A tyrosine held in a loop between a proline and a glycine is the most distinctive residue of this site. It belongs to the target, a DUF3990 domain-containing protein from a Candidatus Parcubacteria bacterium, and the binder is an antibody Fv. No laboratory binding measurement informs this account: structures and outcomes alike are computed.

Target sequence: MTYLYHGSTTQNLKILEPRKRHTPYGEMNASIYATPSPAFAAAHSFPWTTDEGVELNVHGDHIVLTLPIGMKVRLQVPVSIYKVEDTGFVPTVKEITGYTWHTEQPVEIIEEIKYLSVEEAIVRSGGEVKYI
Starting design: VH: EVQLVQSGAEVKKPGESLKISCKGSGYNFSKSYLGWVRQMPGEGLEWLGIIDIADSDTKYSPSFQGQVTISVDKSINTAYLHWSSLKASDTAMYFCARYKTMYENLIAVSLGLDPWGQGTLVTVSS VL: EIQMTQSPSTLSASVGDRVTITCRASQSISNDLAWYQQKPGKAPKLLIYKASTLQSGVPSRFSASGSGTEFTLTISGLQPDDFATYYCQQYFRVFSAFGQGTKVEIK

Folding the sequences together gives this model.
């Protein structure tokens, strides 16, 4: 039995619902995205663009989020990491990291782990945050 | 600064081959998406296709499928638009443009095209 | 394939005017629409994305709204720098498409 994780600033969910996403390759079917790495899930719980100087580096199971010090406030919001079973999830082929899985079906949440901030969620999940 | 710099203007005859280039700098070129856009003289913008630079996968507008090839050389941060046999109707300005993306919930979300290259004028005449 | 229709094709206006450009999609594209400004001999410039979000560095006299099939770009207090051609673009599908353009000319 393998678990996947989904990070969101929307707390107290009991079920994850599929949402439509628009990638550069167009609209995908409504999906839920999740990852085996809680730290990777936490790093994706808030929006950023590469034009903002954010980098996410993966070294084995170690996740390092690097961003400008001026963005620290963006990480100071409450967040939840939702634990789900991998049943019905398949790898998301276009994700270059290999860490993204998706399903088109609603998913029951096994556990919600709440953090006071996205930064705390990353660090407590074994990741690292670096400010530059 | 984030920039796309295109190769210079070309004057060609029908039937000749051509490869024009678009070099990116100031951002992670290898983890990006790039589009090509055509503008015929006095006309509007036409989307030609997209390349996912990470794996070199391409998609083309149905109107242009089989007429051009999009490719990339990641070692020099350069994408290409290639014709094996030019036609007079290929006379146009050609732009490359980067897909602006936002990462949220483990997926890259498209936000339009920014920045654009300066354009490459291709003239095909007998 | 999703078709994008702009209106008007050409618009004559004076400095200080409020102008509105409309873009219609042949099917719903949610809010996956961008607006671009292009001046002669230059590359297009991104003004608006996600139907209503202003790109960094774009003057606040530009605004946009809409979702689904109908979208508008508004310029409040037209300036000399704003005489240009404007394009909408859907990026809802991988096979993207631009509107045919709206040329804003000095009256």
């Amino acid at each position: 039995m393998t678990y996947l994780y989904h990070g969101s600033t929307t707390q107290n969910l009991k079920i994850l619902e599929p949402r439509k996403r628009h990638t550069p390759y167009g609209e995908m079917n409504a999906s839920i995205y999740a990852t085996p790495s809680p730290a990777f899930a936490a790093a994706h719980s808030f929006p950023w663009t590469t034009d903002e100087g954010v980098e996410l580096n993966v070294h084995g199971d170690h996740i390092v989020l690097t961003l400008p010090i001026g963005m620290k406030v963006r990480l100071q919001v409450p967040v939840s990491i939702y634990k789900v079973e991998d049943t019905g999830f398949v790898p998301t082929v276009k994700e270059i990291t290999g860490y993204t899985w998706h399903t088109e079906q609603p998913v029951e949440i096994i556990e919600e782990i709440k953090y006071l901030s996205v930064e705390e969620a990353i660090v407590r999940s074994g990741g690292e945050v670096k400010y530059i | 600064e984030v920039q796309l710099v295109q190769s210079g203007a070309e004057v060609k005859k029908p039937g000749e081959s051509l490869k024009i280039s678009c070099k990116g700098s100031g951002y992670n070129f290898s983890k990006s998406y790039l589009g090509w856009v055509r503008q015929m003289p006095g006309e509007g913008l036409e989307w030609l296709g997209i390349i996912d630079i990470a794996d070199s996968d391409t998609k083309y507008s149905p109107s242009f499928q089989g007429q051009v090839t999009i490719s990339v050389d990641k070692s020099i941060n350069t994408a290409y638009l290639h014709w094996s046999s030019l036609k007079a109707s290929d006379t146009a300005m050609y732009f490359c443009a980067r897909y602006k993306t936002m990462y949220e919930n483990l997926i890259a979300v498209s936000l339009g095209l920014d920045p654009w290259g300066q354009g490459t004028l291709v003239t095909v005449s007998s | 394939e999703i078709q994008m229709t702009q209106s008007p094709s050409t618009l004559s206006a004076s400095v200080g005017d409020r102008v509105t450009i409309t873009c219609r999609a042949s099917q719903s594209i949610s809010n996956d629409l961008a607006w671009y400004q292009q001046k002669p001999g230059k590359a297009p410039k991104l003004l608006i994305y996600k139907a209503s979000t202003l790109q960094s560095g774009v003057p606040s006299r530009f605004s946009a709204s809409g979702s689904g099939t109908e979208f508008t770009l508004t310029i409040s207090g037209l300036q000399p720098d704003d005489f240009a051609t404007y394009y909408c673009q859907q990026y809802f599908r991988v096979f993207s498409a631009f509107g045919q353009g709206t040329k804003v000319e000095i009256k």

Residues are numbered sequentially along each chain. The distinctive tyrosine is target Tyr25. In the starting design it is met by VH Tyr33, Ile50, Asp52, Asp57 and Lys59, and by VL Val94. Beside it, target Lys94 forms salt bridges with VH Asp52, Asp55 and Asp57. CDR-H3 covers the rest of the site, where Leu106 lies among target Tyr33, Ala34, Thr35, Phe40 and His44, while Arg98 and Lys100 pair with target Asp51. The starting design is the first current lead.

## Step 1: VH Ser110→Trp and VL Tyr91→Thr

Two mutations enter together, VH Ser110→Trp in CDR-H3 and VL Tyr91→Thr in CDR-L3. The pair is predicted to diminish binding, so the current lead stays. Ser110 shares a backbone-to-backbone hydrogen bond with target His22 and touches Pro24, whereas Tyr91 has no steady contact. Neither replacement is placed with confidence. Tryptophan is much bulkier than serine and may crowd this spot, but the two effects cannot be separated.

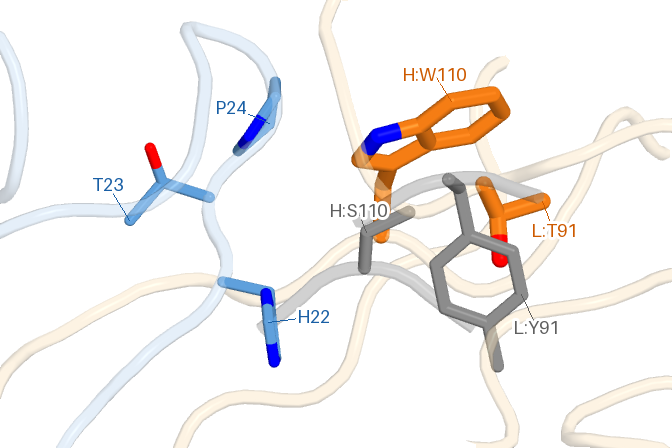
Close-up of VH Ser110→Trp and VL Tyr91→Thr, with the old side chains gray, the new ones orange, and target His22, Thr23 and Pro24 blue. These views use one predicted model apiece and draw its polar contacts as dashes; the discussion ignores those that don't recur across predictions.

## Step 2: VH Lys31→Asn

This step carries one mutation, VH Lys31→Asn in CDR-H1. It is predicted to be tolerated, with no real change, and the current lead is kept. Neither lysine nor asparagine holds a steady contact with the target, which probably explains the indifference. Elsewhere, the backbone of VH Thr101 gains a hydrogen bond to target Thr50.

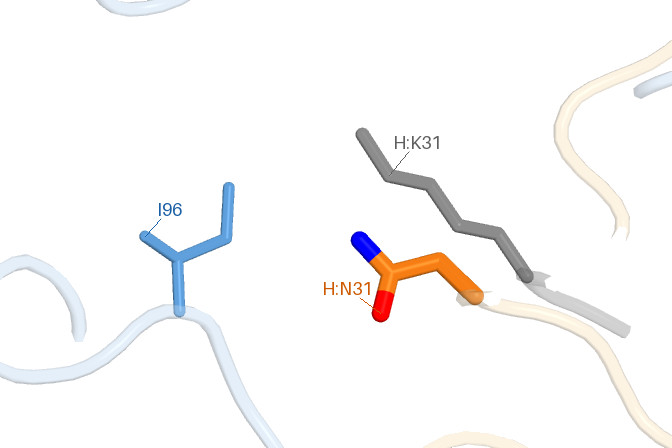
Close-up of VH Lys31→Asn near target Ile96.

## Step 3: VH Lys31→Tyr and VL Tyr91→Phe

VH Lys31→Tyr is combined with VL Tyr91→Phe. The modelled interface deteriorates, and the current lead is unchanged. Tyr31 finds no steady partner, and Phe91 only grazes target His22. Meanwhile VH Arg98 loses its salt bridge with target Asp51. That lost attraction between opposite charges may account for part of the decline, though neither mutation can be singled out.

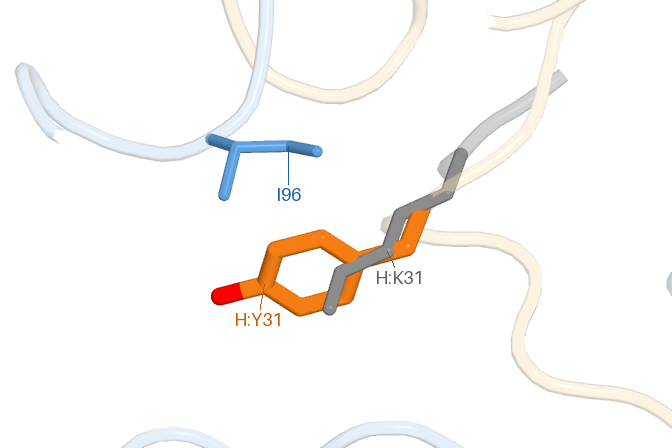
Close-up of VH Lys31→Tyr near target Ile96.

## Step 4: VH Tyr33→Met

VH Tyr33→Met, in CDR-H1, is made alone. It is computed to be unfavorable, and the current lead stands. Tyr33 lies against target Pro24 and Tyr25; Met33 has no reliable position in the model. Methionine is nonpolar but has neither an aromatic ring nor a hydroxyl, and the loss of one or both may matter beside Tyr25.

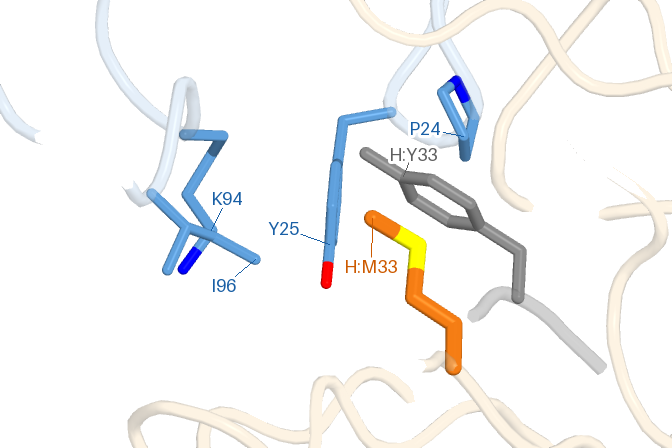
Close-up of VH Tyr33→Met with target Pro24, Tyr25, Lys94 and Ile96.

## Step 5: VH Glu104→Gln

VH Glu104→Gln, in CDR-H3, removes a negative charge. Predicted binding is essentially unchanged, so the mutation is not carried forward. Glu104 makes only light contact with target Arg21 and His44, while Gln104 settles against Phe46 and Pro47. The backbone of VH Thr101 also gains a hydrogen bond to target Thr50. Since the glutamate forms no firm salt bridge here, losing its charge may cost little.

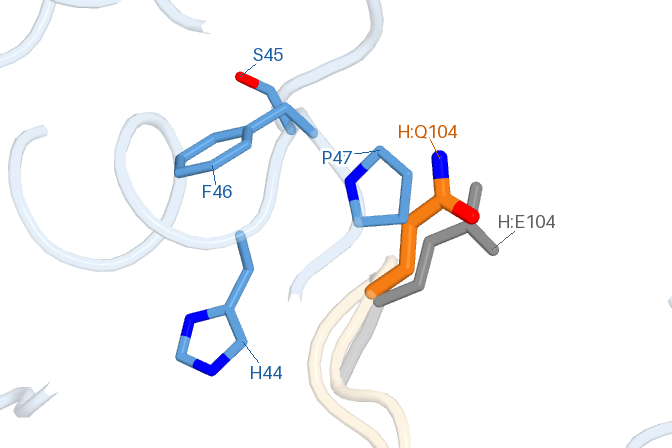
Close-up of VH Glu104→Gln with target His44, Ser45, Phe46 and Pro47.

## Step 6: VH Asp52→Glu and VL Tyr91→Arg

VH Asp52→Glu in CDR-H2 comes with VL Tyr91→Arg. Together they are computed to be neutral, and the current lead remains. Glu52 preserves the contact with target Tyr25 and the salt bridge with Lys94, and its backbone adds a hydrogen bond to Tyr25. Arg91 just reaches His22, while VL Arg93 moves against target Glu27. Keeping a negative charge opposite Lys94 plausibly helps hold the prediction level.

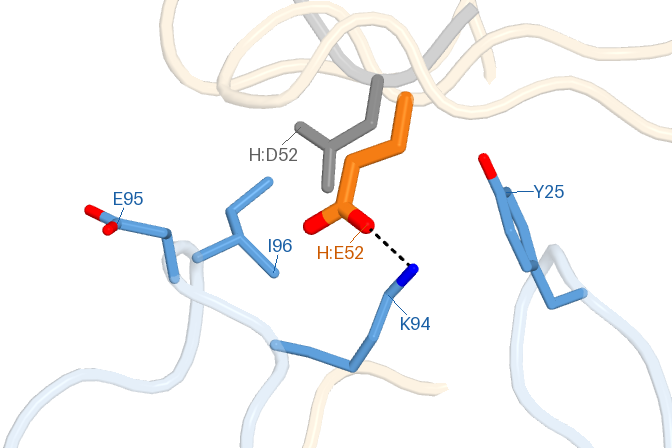
Close-up of VH Asp52→Glu with target Tyr25, Lys94, Glu95 and Ile96.

## Step 7: VH Asp52→Lys and VH Ser110→Gln

VH Asp52→Lys is paired with VH Ser110→Gln. Predicted binding is weaker, and the current lead does not move. Asp52 had touched target Tyr25 and bridged to Lys94, and Ser110 had met His22 and Pro24; the model fixes neither new side chain with confidence. A lysine placed near Lys94 would probably be repelled by its like charge, but Gln110 may share the blame.

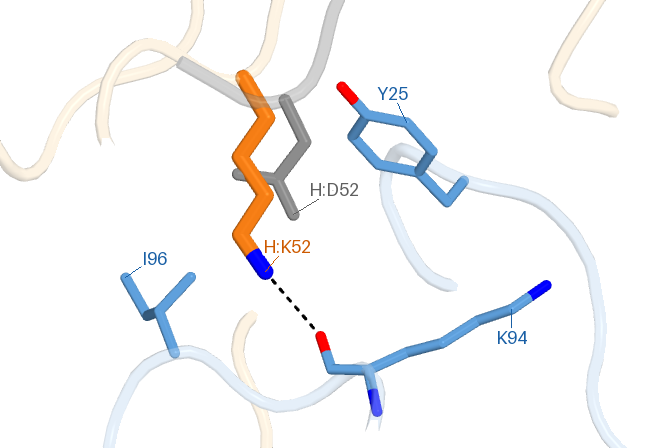
Close-up of VH Asp52→Lys with target Tyr25, Lys94 and Ile96.

## Step 8: VH Tyr103→Val

VH Tyr103→Val, in CDR-H3, is a single mutation. It is predicted to be advantageous and becomes the current lead. Tyr103 pairs backbone to backbone with target Trp48 and lies against Trp48 and Thr50. Val103 keeps both interactions with Trp48 but gives up Thr50. The contacts therefore do not explain the gain, although it belongs to this mutation alone.

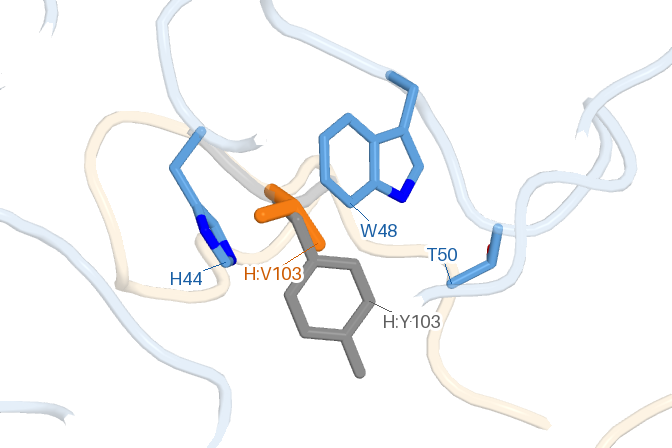
Close-up of VH Tyr103→Val with target His44, Trp48 and Thr50.

## Step 9: VH Asn105→Ile and VL Val94→Trp

VH Asn105→Ile in CDR-H3 is joined by VL Val94→Trp in CDR-L3. The combination is predicted to be damaging, and the lead from Step 8 is retained. In that lead, Asn105 touches target His6 and pairs through its backbone with His44; Ile105 keeps only the backbone link. Trp94 shifts from target Tyr25 to Gly26. New interactions do form, from VH Lys59 to the backbone of Tyr25 and from VL Arg93 to Glu27. Isoleucine's lack of a polar group may be a handicap beside His6, but the pair leaves this unproven.

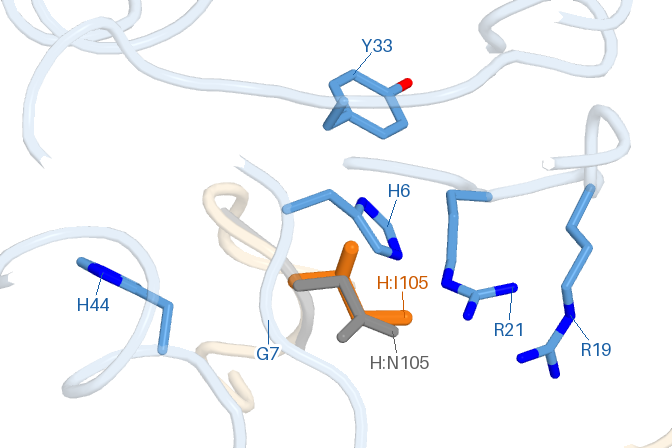
Close-up of VH Asn105→Ile with target His6, Gly7, Arg19, Arg21, Tyr33 and His44.

## Step 10: VH Tyr33→Arg and VH Ser110→Gly

VH Tyr33→Arg and VH Ser110→Gly are introduced together. Predicted binding is far weaker, and the current lead is kept. Arg33 merely brushes target Tyr25 and Lys94, and Gly110 does little more at Pro24. VH Glu104 also loses its salt bridge with Arg19, Thr101 leaves Pro24, and Asn105 leaves His6. Gains by VH Lys100, Leu106 and Ile107 do not make up for this in the prediction. Arginine brings a positive charge toward Lys94 in place of an aromatic ring, a likely but not isolated cause.

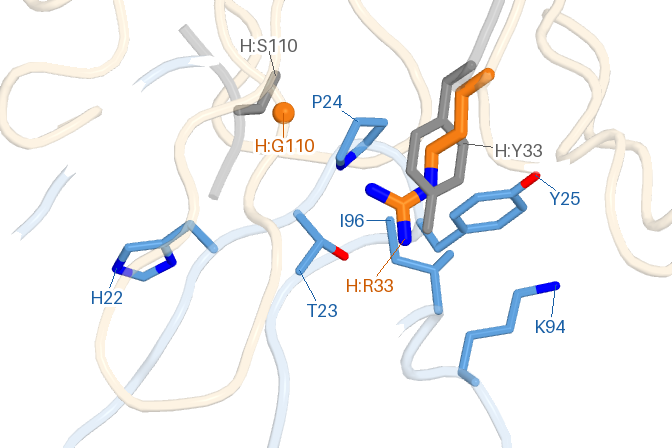
Close-up of VH Tyr33→Arg and VH Ser110→Gly with target His22, Thr23, Pro24, Tyr25, Lys94 and Ile96.

## Step 11: VH Asn105→Gln

VH Asn105→Gln is tested by itself. The mutation is predicted to be tolerated without a clear change, so the current lead still has Asn105. Gln105 keeps the contact with target His6 and the backbone pairing with His44, and its side chain adds hydrogen bonds to Ser8 and Arg19. The backbone of VH Glu104 gains one to Arg21. Glutamine's extra length probably helps it reach these partners, yet the added bonds bring no predicted benefit.

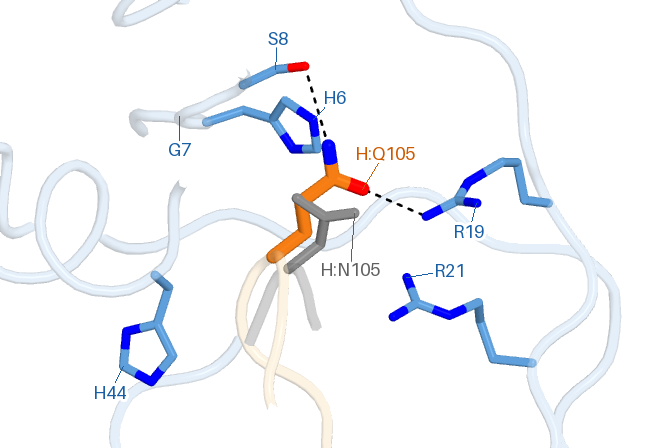
Close-up of VH Asn105→Gln with target His6, Gly7, Ser8, Arg19, Arg21 and His44.

## Step 12: VH Lys59→Glu and VH Tyr99→Ile

VH Lys59→Glu in CDR-H2 accompanies VH Tyr99→Ile in CDR-H3. The modelled interface deteriorates, leaving the current lead in place. Glu59 still touches target Tyr25, and Ile99 still touches Pro24. The losses lie nearby: VH Asp57 no longer rests against Tyr25, nor Thr101 and Ser110 against Pro24. New salt bridges to target Arg21 and Glu27 do not compensate in the prediction. Losing the aromatic ring at position 99 may contribute, but so may the charge reversal at 59.

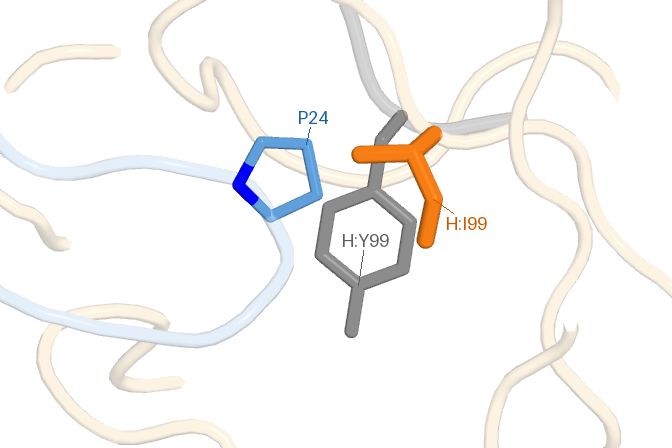
Close-up of VH Tyr99→Ile with target Pro24.

## Step 13: VH Asn105→Gln and VL Asp32→Asn

VH Asn105→Gln returns, now with VL Asp32→Asn in CDR-L1. The pair is predicted to boost binding and becomes the current lead. Gln105 hydrogen-bonds to target Ser8, Arg19 and Arg21 while keeping its contacts with His6 and His44. Asn32 still lies against His22 but lacks Asp32's hydrogen bond to it. Because Gln105 alone is neutral on the same background, the gain seems to depend on Asn32, either by itself or in combination. The contacts do not show why.

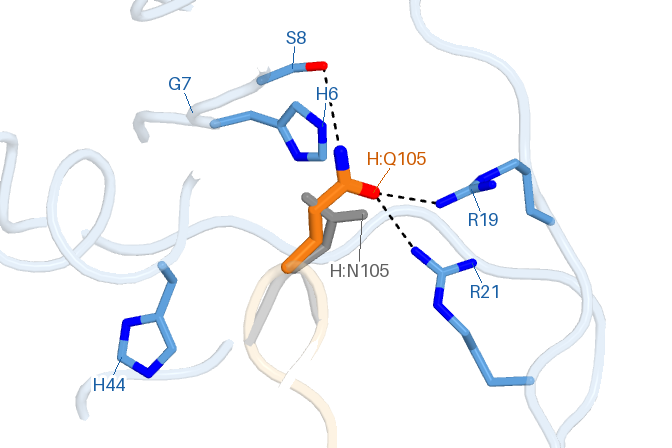
Close-up of VH Asn105→Gln with target His6, Gly7, Ser8, Arg19, Arg21 and His44.

## Step 14: VH Asp52→Asn and VH Ser110→Asn

VH Asp52→Asn and VH Ser110→Asn arrive together. They are computed to be favorable, and both enter the current lead. Asn52 keeps its contact with target Tyr25 but loses the salt bridge with Lys94 and a backbone hydrogen bond to Tyr25. Asn110 preserves Ser110's interactions with His22, Thr23 and Pro24. Nearby, the side chain of VH Tyr33 gains a hydrogen bond to the backbone of Lys94 and touches Ile96, while VH Asp57 rests against Lys94. These gains may outweigh the lost charge pairing; which mutation deserves credit is unresolved.

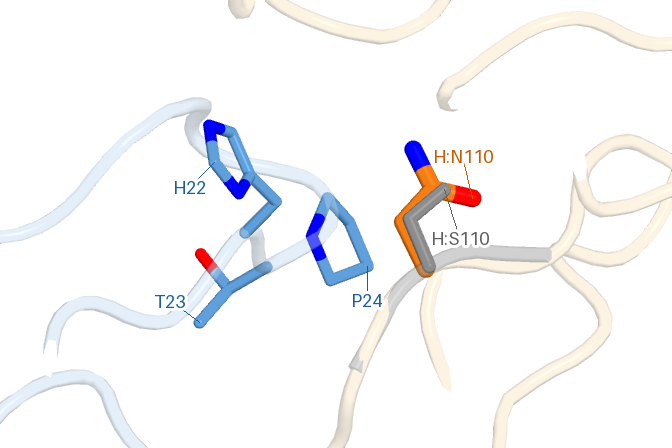
Close-up of VH Ser110→Asn with target His22, Thr23 and Pro24.

## Step 15: VH Met102→Glu and VH Val109→Leu

Two CDR-H3 mutations, VH Met102→Glu and VH Val109→Leu, are made at once. Predicted binding stays level, and neither is carried forward. Glu102 holds Met102's place against target Pro47 and Thr49. Leu109 rests against Arg21, where Val109 only skimmed His22, and the backbone of VH Leu106 gains a hydrogen bond to Thr100. Preserved contact at position 102 fits the neutral result, though opposing effects could also cancel.

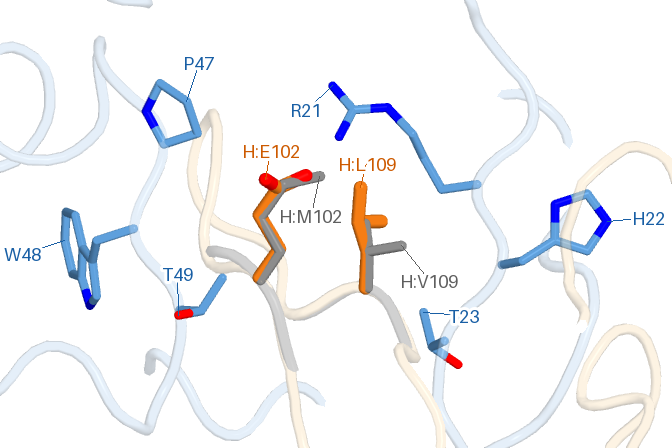
Close-up of VH Met102→Glu and VH Val109→Leu with target Arg21, His22, Thr23, Pro47, Trp48 and Thr49.

## Step 16: VH Ile107→Val and VH Asn110→Arg

VH Ile107→Val is combined with VH Asn110→Arg, both in CDR-H3. The pair is predicted to be severely damaging, and the current lead remains that of Step 14. Val107 loses touch with target Thr23 but keeps Arg21, Tyr33 and Glu95. Arg110 retains Asn110's contacts and even adds a hydrogen bond to the backbone of Thr23. Elsewhere, VH Asp57 loses a hydrogen bond to Tyr25 and its contact with Lys94, and the backbone of Thr101 loses its bond to Thr50. These changes do not fully explain so large a drop.

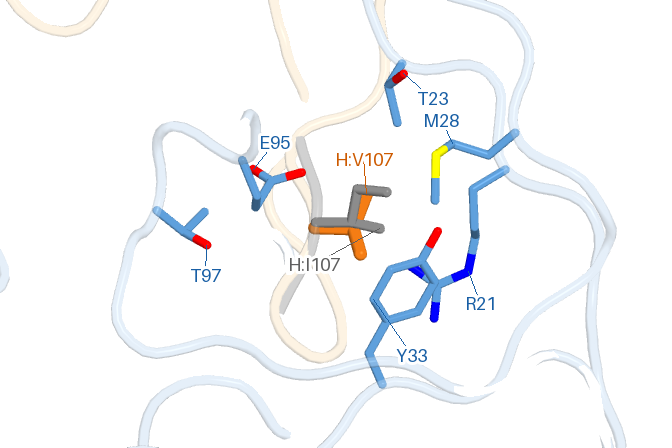
Close-up of VH Ile107→Val with target Arg21, Thr23, Met28, Tyr33, Glu95 and Thr97.

## The final design and what the site favors

The overall best is the lead from Step 14, which carries VH Asp52→Asn, Tyr103→Val, Asn105→Gln and Ser110→Asn with VL Asp32→Asn. Its predicted binding is far stronger than that of the starting design. Whether it binds in reality is unknown.

Final design: VH: EVQLVQSGAEVKKPGESLKISCKGSGYNFSKSYLGWVRQMPGEGLEWLGIINIADSDTKYSPSFQGQVTISVDKSINTAYLHWSSLKASDTAMYFCARYKTMVEQLIAVNLGLDPWGQGTLVTVSS VL: EIQMTQSPSTLSASVGDRVTITCRASQSISNNLAWYQQKPGKAPKLLIYKASTLQSGVPSRFSASGSGTEFTLTISGLQPDDFATYYCQQYFRVFSAFGQGTKVEIK

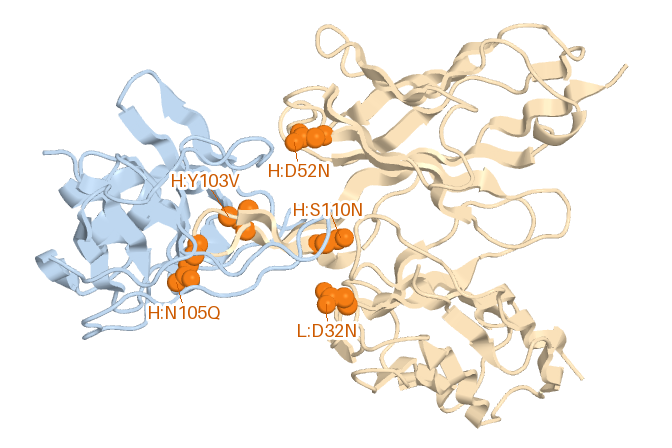
The whole final complex, with the target pale blue, the binder pale orange, and the side chains that differ from the starting design shown as orange spheres.

The predictions favor an aromatic residue at VH 33, beside target Pro24 and Tyr25: methionine alone is unfavorable, and arginine falls far behind in a pair. Near Lys94, VH Asp57 supplies a negative charge, while position 52 accepts aspartate, glutamate or asparagine in the combinations tried. Lysine there is best avoided, though its evidence comes from a pair.

At VH 110, the predictions favor small polar side chains, serine or asparagine. Tryptophan, glutamine, glycine and arginine all appear in weaker designs, but always with another mutation. Valine at VH 103, against Trp48, has the clearest support because it was tried alone. At VH 105, polar asparagine or glutamine suits His6 and its surroundings better than isoleucine appears to, and glutamine shows its benefit only alongside VL Asn32.

VH Tyr99 and Ile107 are prudent to keep, although each was changed only in a pair. VH Leu106, nonpolar and in contact with Tyr33, Ala34 and Phe40 of the target, was never varied. VH 31 and 104 look more permissive: asparagine and glutamine, respectively, are neutral there. The broader caution is that added contacts alone do not ensure a better prediction.